Client: What surface of the target, a bacterial MmcQ-like protein, does our nanobody cover?

Consultant: A patch formed by the N-terminal helix and nearby strands and loops, mixing charged and hydrophobic side chains. All structures and binding changes here are a computer model's predictions, not observations.

Client: Here is the target: MDIEEFRDYCLSLPLTEETTPFDETTLVYKIGGRMYACADMADFGWVAVKCDPDEALRLRERYPEVGEAWHFDKRHWNGIRTDGDLPEAFIREQIRNSYLLVVHRNVTPRSLRDEILRCIEKQGLSE

And the starting nanobody: DVQLQASGGGSVQAGGSLRLSCVASQNLSIFTIVGWYRQVPGSQRERVALIFRTIIRYAGSVEGRFTISRDNAKNSIYLQMNNLKPEDSAVYYCRAATRERYWGQGTQVTVSS

Co-folded model of the target and the binder:
């Protein structure tokens, strides 16, 4: 997966915002003001995604391309290599799961979350 | 609606140079990404050069020979191609993206030995 494919997939998720809140080269994708994916434009070789803590540990154990997300809470964030042997579909699934996790667990107020969930249903995100 | 018009292709001998141009129908400053792609018949379109915000990237096969640039005053994206090789022969496409993605029409580049 290259940087353009990564950007295209994130922006295909309903109501995603593309931001550079830390510096000129660090991409952060947000939903409802909450970060769900992060990558470095200048040196694209991994992405950080949010993950359920138990699933995060299981993925790191199973896949050498999945590790701790540098500079993030290591319990809730994985780093995923984009330049290894992982199928693009696997990486897209991790991004999608992060997006949904953040919507369900972190987005406030409830009215904003419900609006996002309605857009997800309308656009058929499961597809 | 955004339209992109690519031009500047042609025939040149190996070692020669060409400059491709792509004119946008809207203010070029709205695009987060601009780039050049090329395609040989029967193959997938490959990225040749990219400007993503302030970051410039090249395909390894063209690095050091090709230079992408943008001129916001002229709404134009350029590809300077130096030391051309026969394997650079392809149809070249410009691309620009906001949240949506736009392609230019192709311009043929043919490099002969």
């Amino acid at each position: 997966m290259d940087i353009e494919e990564f950007r295209d997939y994130c922006l295909s998720l309903p109501l995603t915002e593309e931001t550079t809140p830390f510096d000129e080269t660090t991409l952060v994708y947000k939903i409802g003001g909450r970060m769900y994916a992060c990558a470095d434009m200048a040196d694209f070789g991994w992405v950080a995604v949010k993950c359920d803590p138990d699933e995060a540990l299981r993925l790191r154990e199973r896949y050498p391309e999945v590790g701790e997300a540098w500079h993030f809470d290591k319990r809730h964030w994985n780093g995923i290599r984009t330049d290894g042997d992982l199928p693009e579909a696997f990486i897209r699934e991790q991004i999608r799961n992060s997006y949904l996790l953040v919507v369900h667990r972190n987005v406030t107020p409830r009215s904003l979350r419900d609006e996002i969930l309605r857009c997800i249903e309308k656009q058929g995100l499961s597809e | 609606d955004v339209q992109l018009q690519a031009s500047g292709g042609g025939s040149v001998q190996a070692g020669g140079s060409l400059r491709l141009s792509c004119v946008a129908s809207q203010n070029l400053s709205i695009f987060t990404i601009v780039g050049w792609y090329r395609q040989v018949p029967g193959s997938q379109r490959e990225r040749v050069a990219l400007i993503f915000r302030t970051i410039i990237r090249y395909a390894g096969s063209v690095e050091g020979r090709f230079t992408i640039s943008r001129d916001n005053a002229k709404n134009s994206i350029y590809l300077q191609m130096n030391n051309l090789k026969p394997e650079d022969s392809a149809v070249y496409y410009c691309r620009a993206a906001t949240r949506e993605r736009y392609w230019g029409q192709g311009t043929q580049v043919t490099v002969s030995s």

Consultant: I number each chain sequentially, without an antibody scheme. Each round mutates the template, meaning the best nanobody so far.

Client: Does R95K, in CDR3, cost us any binding?

Consultant: No, it gains predicted binding. The starting design has no reliable pose, whereas K95 forms a salt bridge with target E4. Both side chains are positive, so the shorter lysine perhaps fits better. R95K enters the template.

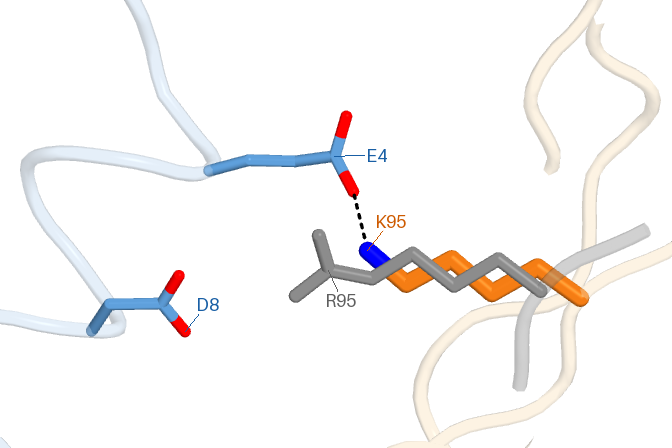
R95K near target E4 and D8, with the old side chain gray, the new one orange and target residues blue. The close-ups each come from a single predicted structure, whose polar contacts are dashed; the text goes by what most predictions agree on, which may be fewer bonds.

Client: True or false: I33V/A97K would favor binding over the template.

Consultant: False; predicted binding falls sharply. I33 in CDR1 rests against target R7, which A97 in CDR3 grazes, and the variant has no dependable pose. Valine may lose packing, or lysine may repel that arginine; this round cannot separate them.

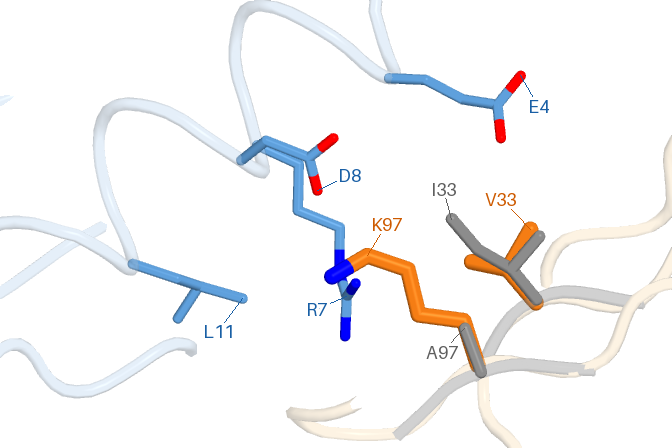
I33V/A97K laid onto the template's pose, near target E4, R7, D8 and L11.

Client: Is R57V/R99H harmful or helpful to the complex?

Consultant: Very harmful, in the model. R57 in CDR2 hydrogen-bonds to the backbone of target A42, and R99 in CDR3 to that of target L11 and T16. Both replacements are shorter, and the pose becomes uncertain, though either could be responsible.

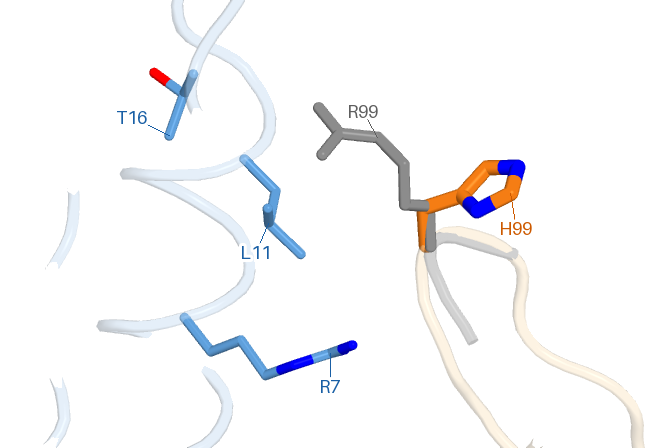
R99H laid onto the template's pose, near target R7, L11 and T16.

Client: Would L50V, in CDR2, cost us anything?

Consultant: Yes, predicted binding is lost. L50 lies against target E4, while valine keeps no consistent target contact, probably because it is a carbon shorter.

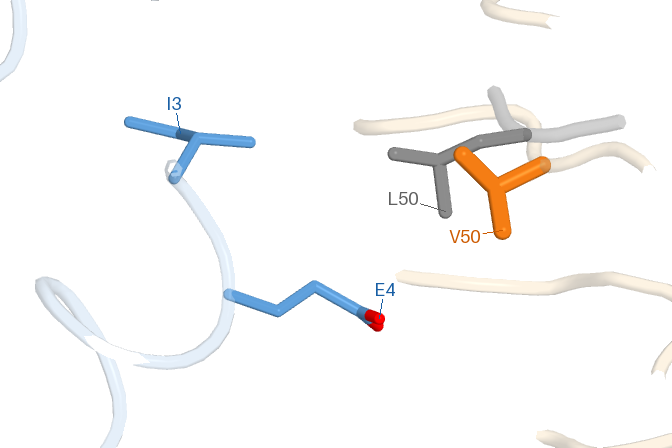
L50V near target I3 and E4.

Client: True or false: F52H/R53F, in CDR2, would favor binding.

Consultant: False; it is predicted to disfavor binding. F52 nestles among target I3, R7, L27 and M41, while R53 forms a salt bridge with target E18 and touches T20 and M41. The variant has no clear placement. Polar histidine may suit that largely greasy site poorly, but the salt bridge is removed too.

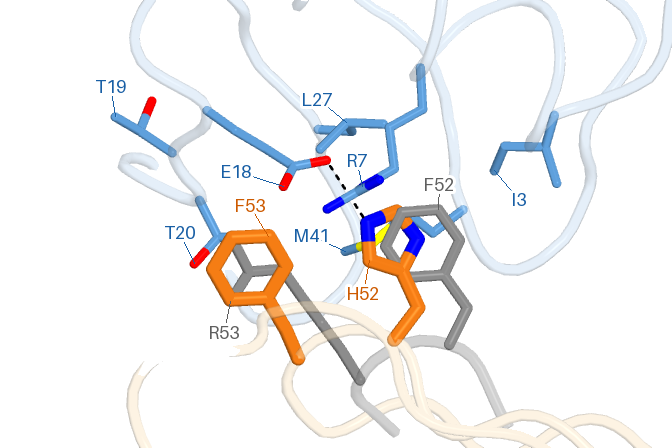
F52H/R53F near target I3, R7, E18, T19, T20, L27 and M41.

Client: Is R57G harmful or helpful?

Consultant: Harmful, by prediction, and the pose is unresolved. Glycine has no side chain to replace arginine's packing and hydrogen bond at target A42, which suggests those contacts help seat CDR2.

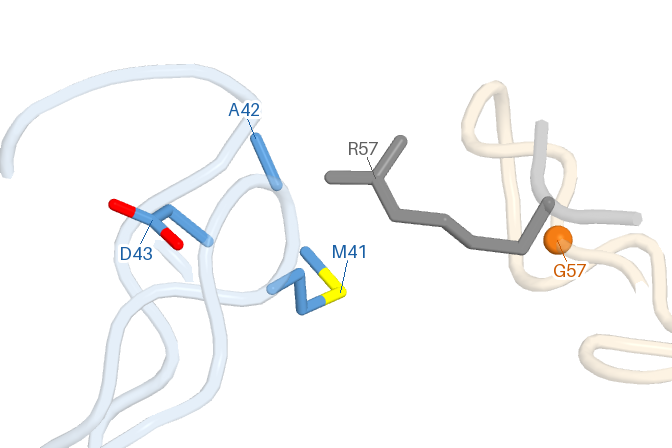
R57G near target M41, A42 and D43.

Client: Is there a price for F52V?

Consultant: Yes, a large predicted loss, with no trustworthy pose. Valine is hydrophobic but probably too small to span target I3, R7, L27 and M41 as the ring does.

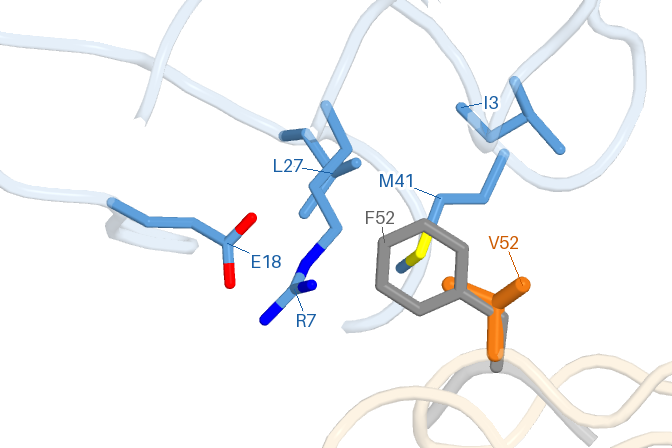
F52V near target I3, R7, E18, L27 and M41.

Client: True or false: R99M would favor binding.

Consultant: False; modelled binding is far weaker and the placement uncertain. Methionine might mimic arginine's packing against target L11, but it cannot donate hydrogen bonds to the L11 and T16 backbone, so the polar tip seems important.

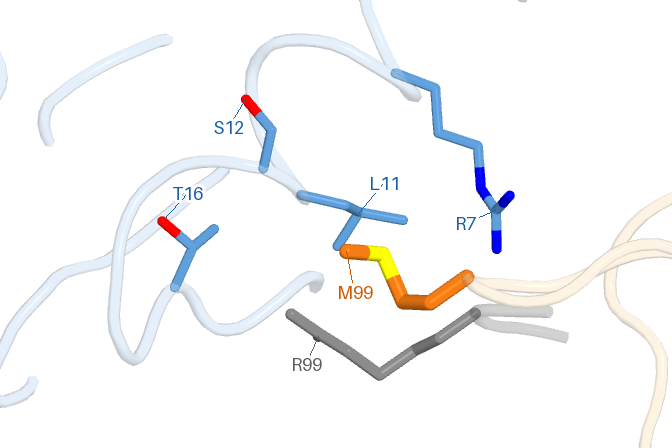
R99M laid onto the template's pose, near target R7, L11, S12 and T16.

Client: Does F52T harm or help the complex?

Consultant: It harms it greatly in the prediction, and no firm pose emerges. Threonine is about valine's size and adds a hydroxyl, likely leaving target I3, L27 and M41 poorly covered.

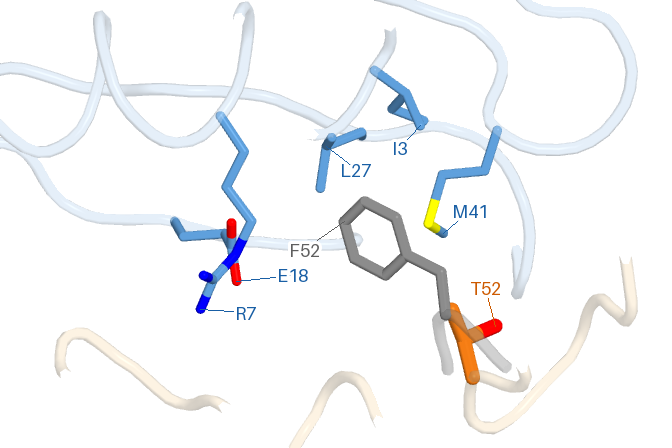
F52T laid onto the template's pose, near target I3, R7, E18, L27 and M41.

Client: Does R53F/I55V, in CDR2, cost us binding?

Consultant: No, predicted binding improves. F53 trades the salt bridge for packing against target E18 and still touches T20 and M41. V55 keeps isoleucine's contacts with target M41 and A42 and adds T25. Elsewhere, binder T32 stops packing against target R7 and gains a hydrogen bond to E18, binder F52 reaches E18, and framework Y37 meets target E4.

The loop may simply sit more snugly, and neither mutation can take sole credit. Since R53F is tolerated here, F52H looks the likelier culprit in their earlier pairing. Both R53F and I55V join the template.

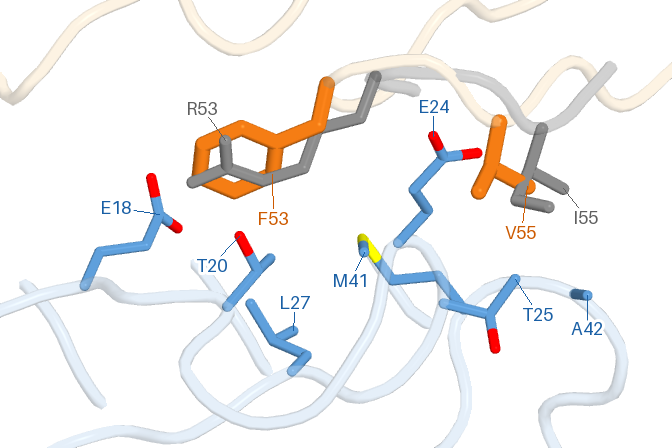
R53F/I55V near target E18, T20, E24, T25, L27, M41 and A42.

Client: True or false: I33L would favor binding.

Consultant: True, as predicted. Leucine keeps the contact with target R7 and adds E4; branching farther from the backbone may let it lie along both side chains' carbon stems. Binder F53 also picks up target T19, and R101 in CDR3 meets target D8. I33L is carried forward.

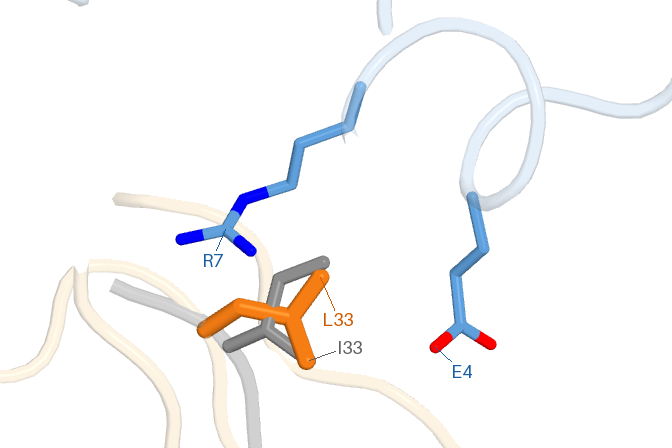
I33L near target E4 and R7.

Client: Is L50S harmful or helpful?

Consultant: Very harmful to the modelled complex. In this template L50 only brushes target I3 and E4. Serine just brushes E4, and binder V55 loses target A42. Such small changes hardly explain the drop; leucine may support the nanobody's own structure.

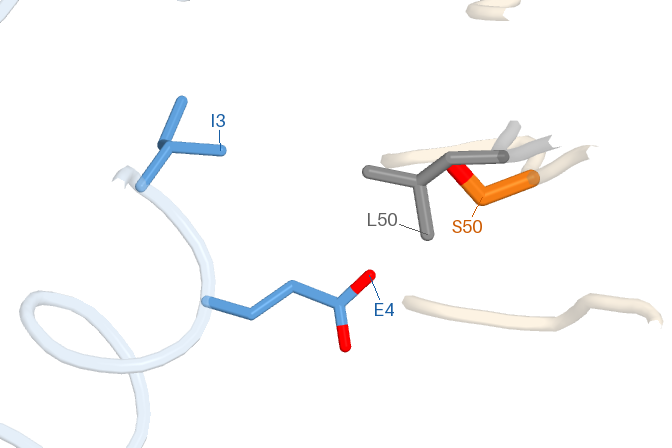
L50S near target I3 and E4.

Client: Do we lose anything with F52N?

Consultant: Yes, a great deal of predicted binding, along with any definite pose. F52 now contacts target I3, R7, E18, L27 and M41, and a small polar amide presumably cannot fill that space.

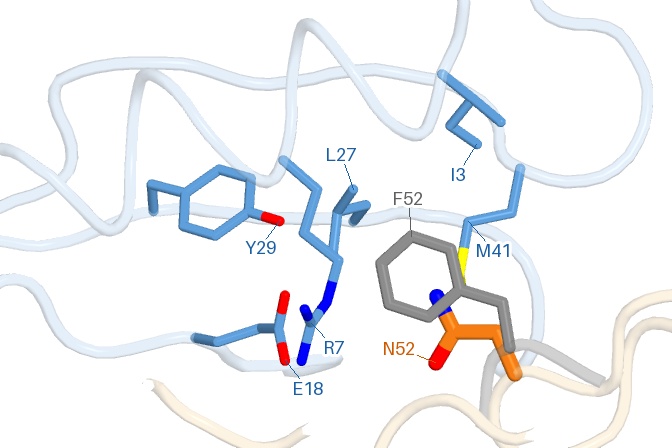
F52N laid onto the template's pose, near target I3, R7, E18, L27, Y29 and M41.

Client: True or false: T98I/R99W, in CDR3, would favor binding.

Consultant: False; computed binding drops steeply and the placement is in doubt. T98 bonds to target R7 through its own backbone, which isoleucine could in principle do too. Tryptophan is unlikely to reproduce R99's bonds to the target backbone at L11 and T16. That echoes R99M, though T98I may contribute.

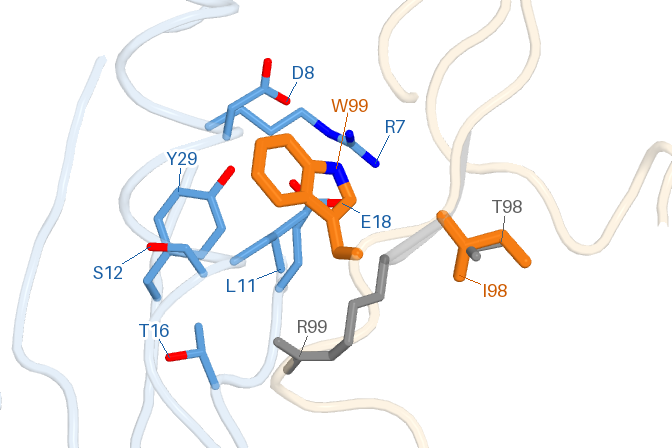
T98I/R99W laid onto the template's pose, near target R7, D8, L11, S12, T16, E18 and Y29.

Client: Is A97S harmful or helpful?

Consultant: Neither; it is predicted to be roughly neutral. Serine keeps alanine's backbone hydrogen bond to target R7 and adds one from its hydroxyl, but binder R101 loses its packing against target D8. These may cancel out. The template keeps alanine.

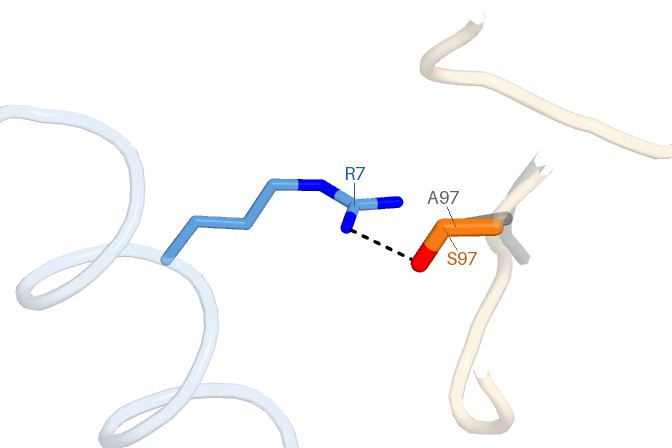
A97S near target R7.

Client: Does L50K cost us anything?

Consultant: Yes, predicted binding suffers badly. Leucine's light contact with target I3 and E4 gives way to an undetermined pose. Although E4 is acidic, a charge may be poorly accommodated where leucine sits.

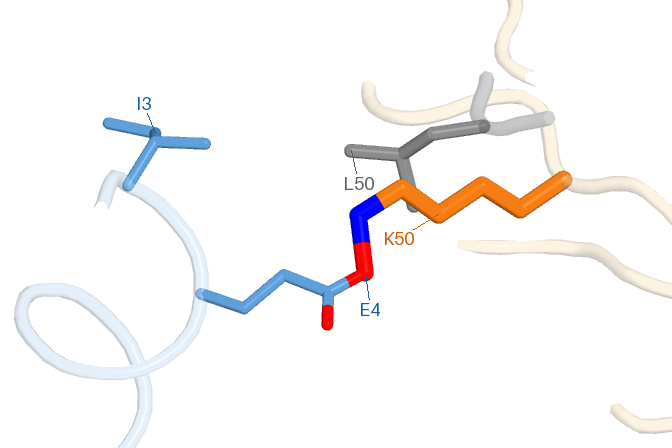
L50K near target I3 and E4.

Client: True or false: T32Y, in CDR1, would favor binding.

Consultant: False; it is expected to disfavor binding strongly. T32 hydrogen-bonds to target R7 and E18, while tyrosine only skims them. Binder F53 also loses target T19, and binder A97 its backbone bond to R7, suggesting that the bulky ring pushes neighboring loops off the surface.

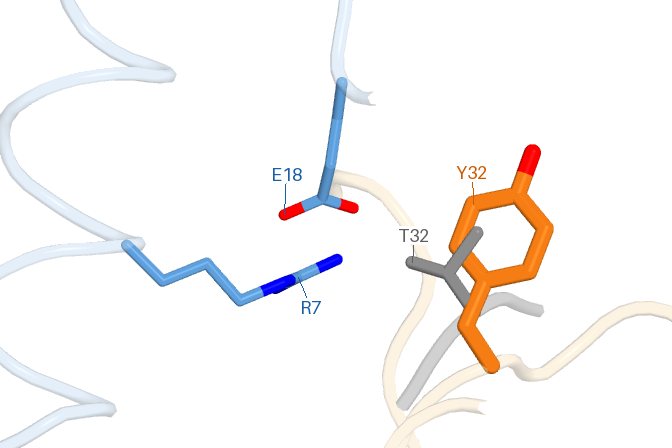
T32Y near target R7 and E18.

Client: Which design comes out best overall?

Consultant: The one carrying I33L/R53F/I55V/R95K, predicted to bind far better than the start, with a confidently modelled interface: DVQLQASGGGSVQAGGSLRLSCVASQNLSIFTLVGWYRQVPGSQRERVALIFFTVIRYAGSVEGRFTISRDNAKNSIYLQMNNLKPEDSAVYYCKAATRERYWGQGTQVTVSS

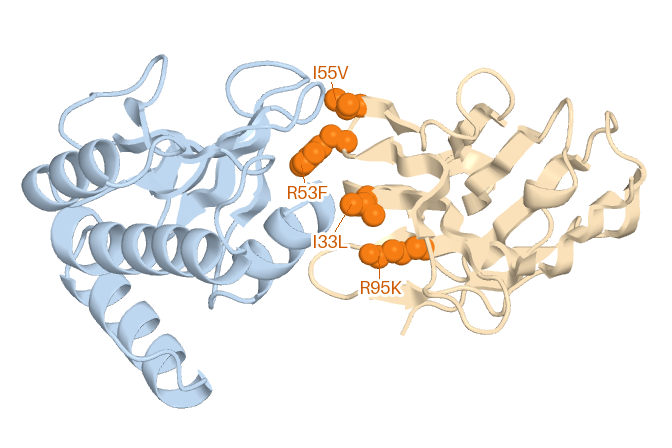
The final complex, with the target pale blue, the binder pale orange and side chains that differ from the start as orange spheres.

Client: So what does this target want from a binder?

Consultant: The predictions favor a hydrophobic center ringed by polar contacts. Binder F52 covers target I3, L27 and M41, with F53 and V55, adopted together, extending the packing toward target T20 and A42. Leucine is preferred at binder positions 33 and 50, beside the target helix.

The target's acidic D2, E4 and D8 pair with positive side chains: framework R47 with D2 and E4, K95 with E4, and R101 with D8, though only position 95 is varied here. Target R7 takes hydrogen bonds from binder T32 and the backbone of A97 and T98. Long donors, binder R57 and R99, reach the target backbone at A42, L11 and T16.

The predictions argue against smaller or polar residues at binder position 52, shortening or charging 50, a bulky ring at 32, and giving up either arginine at 57 or 99. An extra hydrogen bond, as with serine at 97, need not improve predicted binding.